A histidine near the end of a helix, followed by a short loop and a strand, marks the binding site on this target, a thiamine-binding protein domain-containing protein from Sulfurospirillum. The binder is a helical minibinder of 90 residues. All structures and binding effects here are computed, and none was measured.

Target sequence: MSVLMEFSMFPLEGEGSISADVARIVEMVHKSGYSYKLTPMSTVVETPTMSEALKLVEEAYALLEACGRVYACLKFDIRANREDGMHQKIESVQNKLDCLITI

Starting binder: SRLERYKREQLASAERGLANTERQIAQLREEVKAGKPGAAQVLRAARNLRSALRYEVREAKRSDDKKALKRADRRVMRAFAELLKLERAQ

Modelled complex:
């Protein structure tokens, strides 16, 4: 099973830098060991289960919990027999943007 | 001890991050060979992240002091901030 999640999360209030908060979230995803890619506006992560994807969302919010207001967008594409959906979806988006490099 | 548990968790986390970075570097090297615009800049940033994560692994193995681990984490965070700048410049 494959859960492909595109998400973004950032504070709308608070004293911190938005870039620093996003970098902390990206570090958390990077250290999760899941396959992921960055886009200009989001992080795309592939997990075996929805529970694991939602756990990443909870951890991301925990990093921003001190902020008074947080904005988040989450999108999911879920398939029982997909093992490498990351490359299929990101290549479609990156073709439109032309300059993106997978990381 | 609590410090030992913290170090063990930080070590496991840093090792997962390092492995992930090695995979990304391999992919970026192919993109540079293929002439993909911007790939060389991203590859340099990924190699800097690898260096920061290697340092974090070393500190997690040997440091008795949370301040040393926090310094390693700050170095890793700076590397991620650079990668984010490159993504946003596109």
């Amino acid at each position: 099973m494959s859960v492909l999640m595109e998400f973004s999360m950032f504070p709308l209030e608070g004293e911190g830098s938005i870039s620093a908060d996003v970098a902390r979230i990206v570090e958390m995803v990077h250290k999760s060991g899941y396959s992921y890619k960055l886009t200009p506006m989001s992080t795309v992560v592939e997990t075996p289960t929805m529970s694991e994807a939602l756990k990443l969302v909870e951890e991301a919010y925990a990093l921003l919990e001190a902020c008074g207001r947080v904005y988040a967008c989450l999108k999911f594409d879920i398939r029982a027999n997909r093992e490498d959906g990351m490359h299929q979806k990101i290549e479609s988006v990156q073709n439109k943007l032309d300059c993106l490099i997978t990381i | 001890s609590r410090l030992e548990r913290y170090k063990r968790e930080q070590l496991a986390s840093a090792e997962r991050g390092l492995a992930n970075t090695e995979r990304q570097i391999a992919q970026l090297r192919e993109e540079v060979k293929a002439g993909k615009p911007g790939a060389a800049q991203v590859l340099r940033a990924a190699r800097n992240l690898r260096s920061a994560l290697r340092y974090e692994v070393r500190e997690a193995k040997r440091s008795d002091d949370k301040k040393a681990l926090k310094r390693a984490d700050r170095r890793v965070m700076r590397a991620f901030a650079e990668l984010l700048k490159l993504e946003r410049a596109q």

At the outset, the binder's first helix hydrogen-bonds to target H30, Y36 and nearby backbone, while its third helix lies along target A23, V26 and E27. Each step makes replacements in the binder and is compared with the parent sequence, the best design up to that point.

## Step 1: R16A/A81T/E87D

With R16A/A81T/E87D, the binder is predicted to hold the target more firmly. R16 hydrogen-bonds to the backbone of target K31, whereas alanine just brushes target H30 through G33. Position 81 still grazes target A23, and shortening E87 ends its packing on target L38. Binder N20 gains contact with target G33, and binder L84 loses target V22 and V26. The contacts do not explain the gain, and no single replacement can take the credit. All three enter the parent sequence.

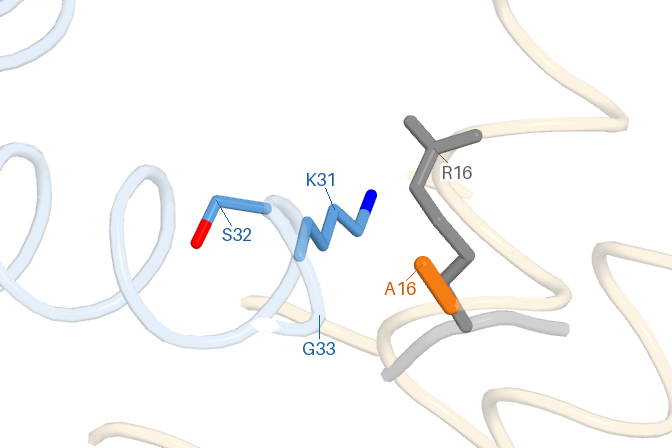
R16A beside target K31, S32 and G33, with the old side chain gray, the new one orange and target residues blue. The close-ups each come from a single predicted structure, whose polar contacts are dashed; only those that persist from model to model count as bonds in the text.

## Step 2: Q24V

With Q24V in place, predicted binding is far weaker than for the parent sequence. Q24, on the first helix, hydrogen-bonds to target Y36. Valine is shorter and has no polar group, which may be why no reliable complex emerges. Glutamine stays.

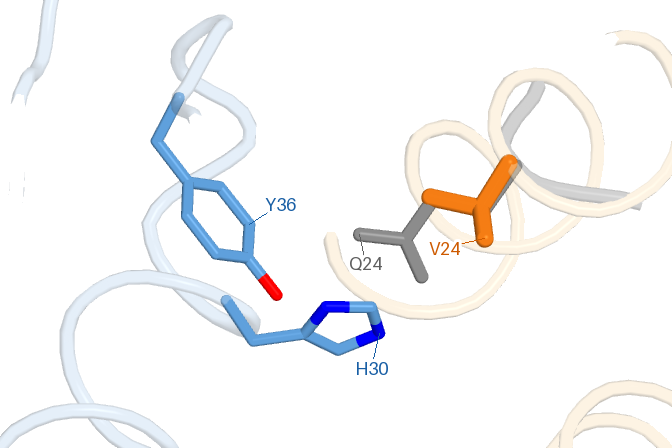
Q24V overlaid on the parent's pose, with target H30 and Y36.

## Step 3: N20D

N20D is predicted to impair binding severely. N20 hydrogen-bonds to the backbone of target H30 and Y34. Aspartate has nearly the same shape but cannot donate a hydrogen bond, and its charge would likely repel backbone carbonyls. The variant has no dependable placement and is dropped.

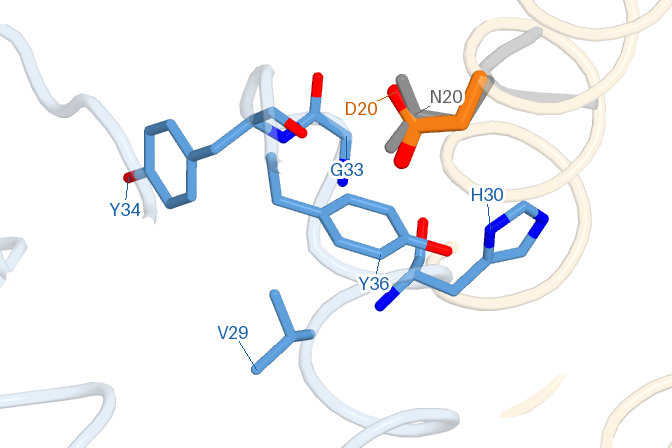
N20D overlaid on the parent's pose, with target V29, H30, G33, Y34 and Y36.

## Step 4: R23K/Q24D/L49N

The computed effect of R23K/Q24D/L49N on affinity is strongly detrimental. In the parent sequence, binder R23 hydrogen-bonds to the backbone of target G33, Q24 bonds to target Y36, and L49 on the second helix skims target H30. The variant's binding mode is unresolved. Shortening Q24 is a plausible cause, but the three effects cannot be separated, and none is kept.

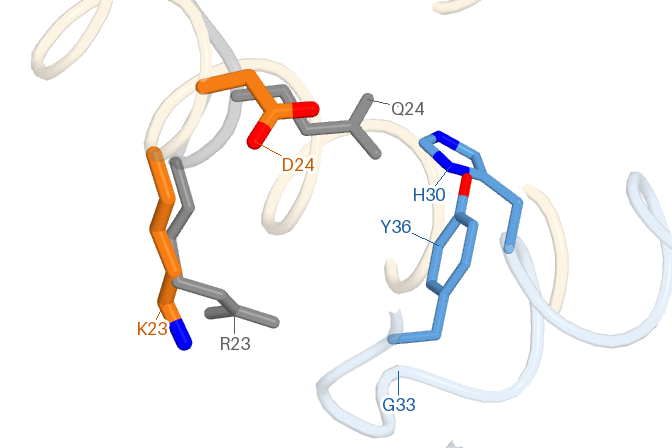
Q24D and R23K overlaid on the parent's pose, with target H30, G33 and Y36.

## Step 5: A16L

With A16L, the modelled binder holds the target much less firmly. A16 sits lightly against target H30 through G33, where the helix turns into a loop. Leucine yields no convincing complex. Arginine fitted here earlier, so the trouble may be branched, nonpolar bulk against exposed backbone. Alanine remains.

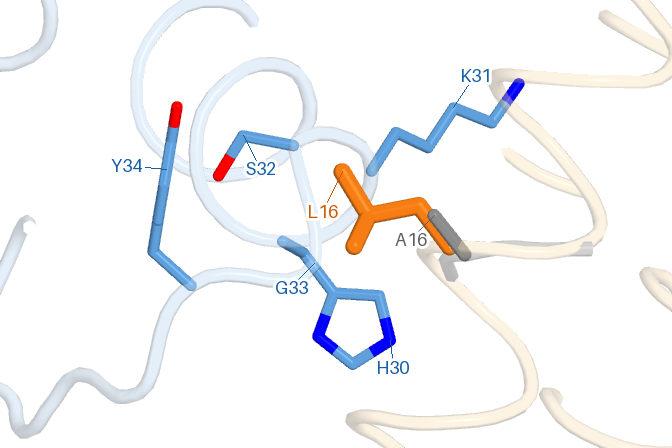
A16L overlaid on the parent's pose, with target H30 through Y34.

## Step 6: V76A

With V76A in place, binding is predicted to be stronger than for the parent sequence. Both side chains make only glancing contact with target E27 and K31, so the contacts leave the gain unexplained. Alanine favors helices more than valine does and may steady the third helix. V76A is carried forward.

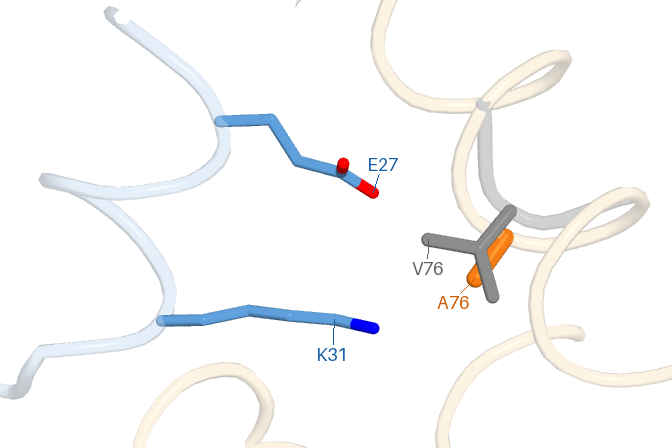
V76A beside target E27 and K31.

## Step 7: Q24Y

Q24Y is expected to impair binding greatly. Q24 now packs against target I103 as well as bonding to target Y36. Tyrosine can hydrogen-bond too, but its rigid ring probably cannot put a polar group where glutamine does. The variant cannot be placed reliably and is set aside.

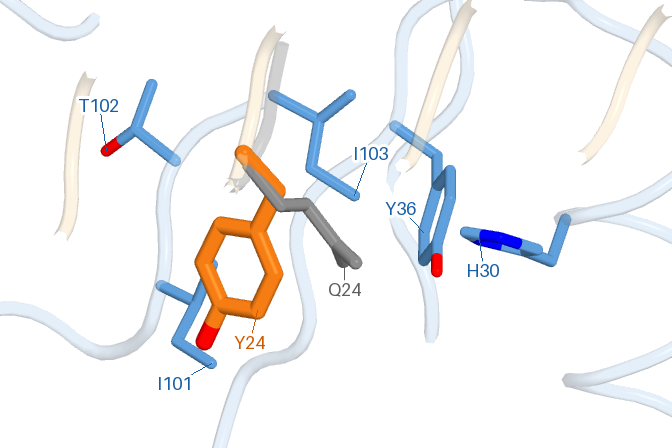
Q24Y overlaid on the parent's pose, with target H30, Y36, I101, T102 and I103.

## Step 8: S13P/Q27R/L49F

The predicted effect of S13P/Q27R/L49F on affinity is detrimental. Proline still rests on target K31 and phenylalanine on target H30, but arginine loses the contact binder Q27 had with target T102. Binder N20 and L84 gain packing on target H30 and V26 respectively, while the bond from Q24 to target Y36 disappears. That loss, or proline straining the first helix, could account for the result. The parent sequence stands.

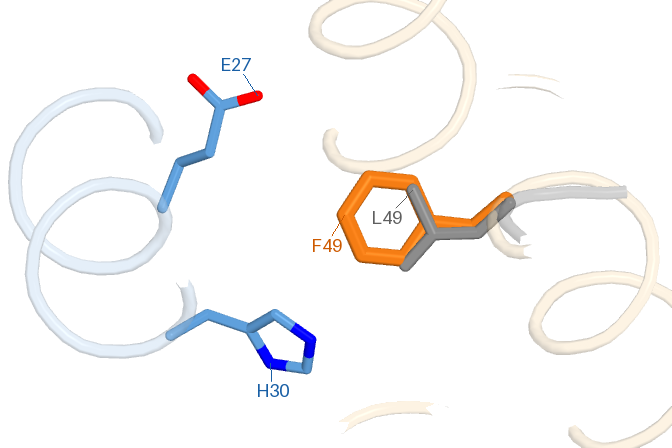
L49F beside target E27 and H30.

## Step 9: F80Q

With F80Q, the binder is computed to hold the target far less firmly. F80 reaches from the third helix to cover target V26, E27 and H30. A flexible, polar glutamine presumably cannot stand in for that broad hydrophobic face, and no trustworthy pose results. Phenylalanine is retained.

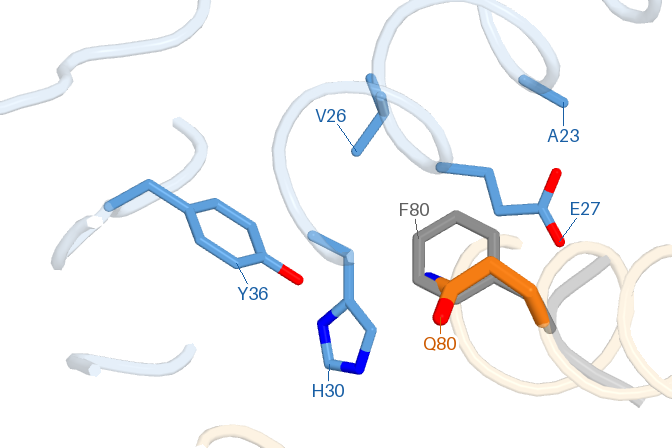
F80Q overlaid on the parent's pose, with target A23, V26, E27, H30 and Y36.

## Step 10: V42N/E56S/A76G

With V42N/E56S/A76G in place, predicted binding is about the same as for the parent sequence. Position 42 makes no lasting target contact either way. Serine gives up the salt bridge from E56 to target K31, and glycine at 76 grazes only target E27. Binder D73 is also no longer close to the like-charged target E27. Either the salt bridge matters little or the effects cancel. The set is not adopted.

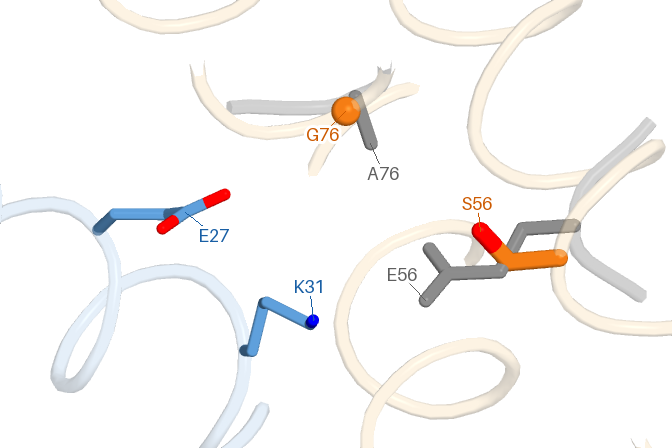
A76G and E56S beside target E27 and K31.

## Step 11: L84K

L84K is expected to weaken binding a great deal. L84, on the third helix, packs against target A23, whereas lysine only skirts target V22, A23 and V26. This nonpolar patch offers a charge no partner, which likely explains the cost. Leucine stays.

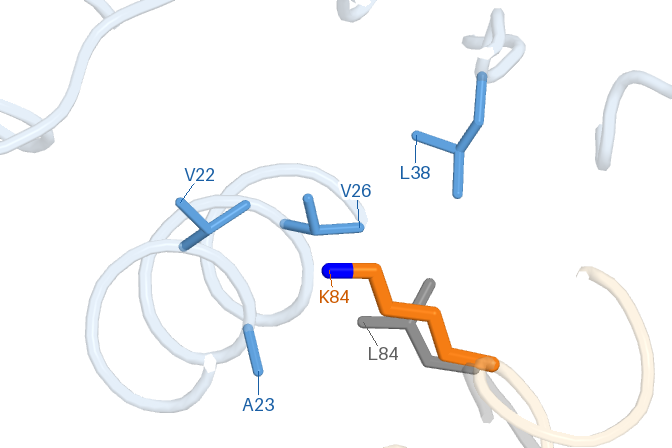
L84K beside target V22, A23, V26 and L38.

## Step 12: A16I

The modelled effect of A16I on affinity is strongly detrimental. Alanine's light contact with the end of the target helix gives way to an uncertain pose. Isoleucine branches right beside the backbone and may crowd the target loop, as leucine seems to. It is discarded.

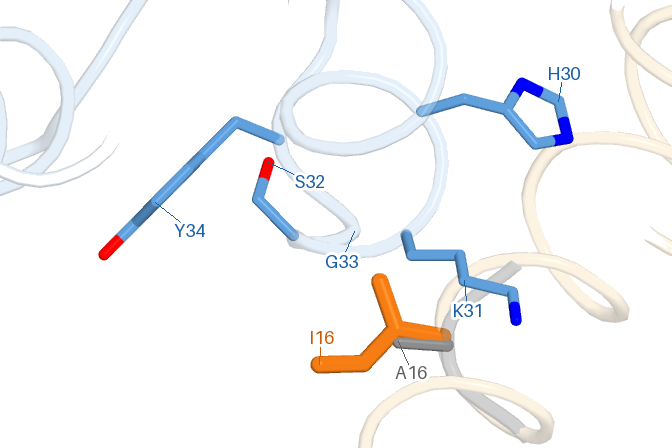
A16I overlaid on the parent's pose, with target H30 through Y34.

## Step 13: L49Y

With L49Y, the binder is predicted to hold the target less firmly. Tyrosine keeps leucine's packing on target H30 and adds packing and a hydrogen bond to target E27, while binder N20 gains packing on H30. However, binder S13 leaves target K31, and binder R23 and Q24 lose their bonds to target G33 and Y36. The larger ring may displace the first helix, since the Q24 bond also vanished in the variant containing L49F. Leucine is kept.

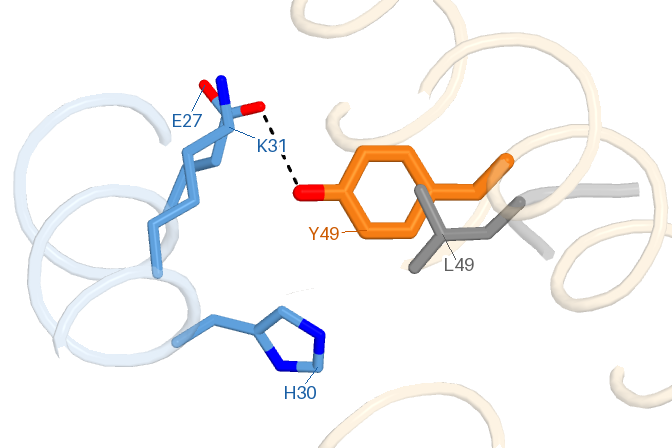
L49Y beside target E27, H30 and K31.

## Step 14: A16F

With A16F in place, computed binding is far weaker than for the parent sequence. Where alanine skims target H30 through G33, a rigid ring probably has neither room nor a hydrophobic pocket, and no credible complex forms. Alanine remains.

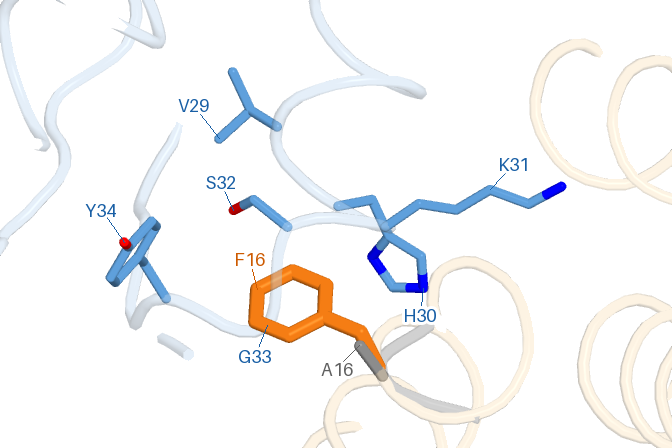
A16F overlaid on the parent's pose, with target V29 through Y34.

## Step 15: M77S

M77S is predicted to improve binding. M77, on the third helix, lies across target A23, R24 and E27. Serine trades that packing for a hydrogen bond to target E27, suggesting that this largely charged surface suits a small hydroxyl better than a long nonpolar chain. M77S joins the parent sequence.

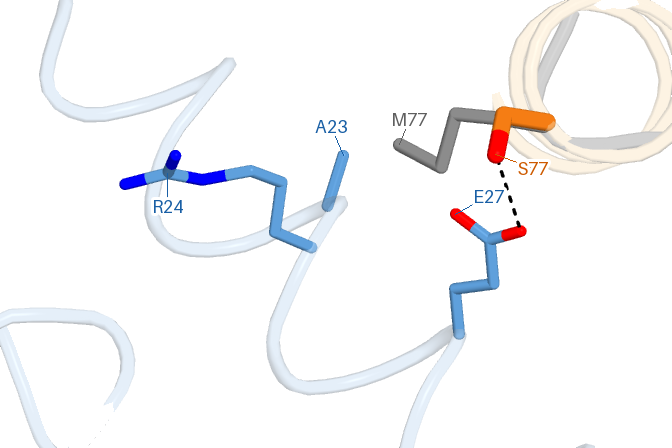
M77S beside target A23, R24 and E27.

## Step 16: E56Y

The expected effect of E56Y on affinity is strongly detrimental. E56, on the second helix, forms a salt bridge with target K31, and the tyrosine variant has no well-defined pose. Serine was tolerated here in step 10, alongside other replacements, so the ring's bulk is a likelier cause than the missing charge. Glutamate stays.

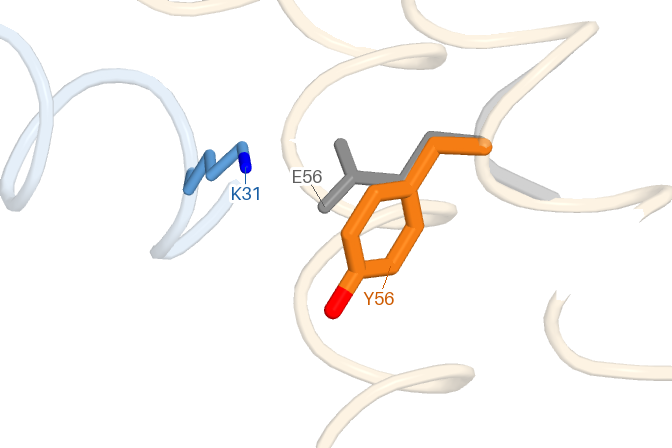
E56Y overlaid on the parent's pose, with target K31.

## The resulting design

The best design comes from step 15 and carries R16A/V76A/M77S/A81T/E87D. It is predicted to bind far better than the starting binder, with a confidently modelled interface.

Final binder: SRLERYKREQLASAEAGLANTERQIAQLREEVKAGKPGAAQVLRAARNLRSALRYEVREAKRSDDKKALKRADRRASRAFTELLKLDRAQ

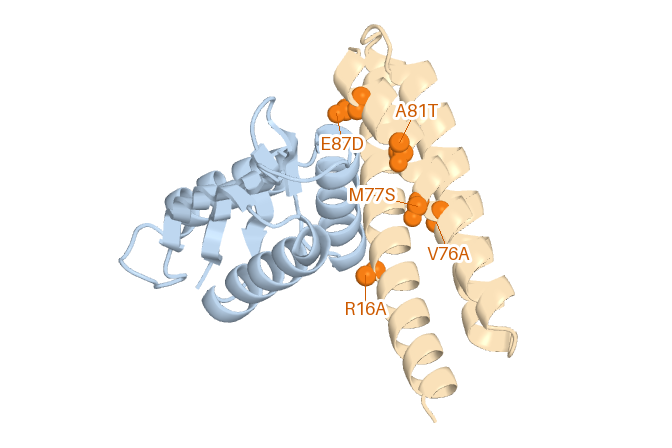
The final complex, with the target pale blue, the binder pale orange and side chains that differ from the start as orange spheres.

## What the target wants

The predictions favor a binder that surrounds target H30. On the first helix, N20 supplies an amide for the backbone of target H30 and Y34, and Q24 a longer amide for target Y36. Binder G17 and T21 also bond to H30, and binder R23 to target G33, though their contributions were not tested individually. Hydrophobic packing comes from binder F80 over target V26, E27 and H30, L84 on target A23, and L49 on H30.

Beside the charged side of the target helix, the predictions favor small side chains: alanine at binder position 76 and a hydrogen-bonding serine at 77. They also favor alanine at position 16. They argue against large hydrophobic residues at 16, tyrosine at 49 or 56, polar or charged residues at 80 and 84, and giving up either amide at 20 or 24.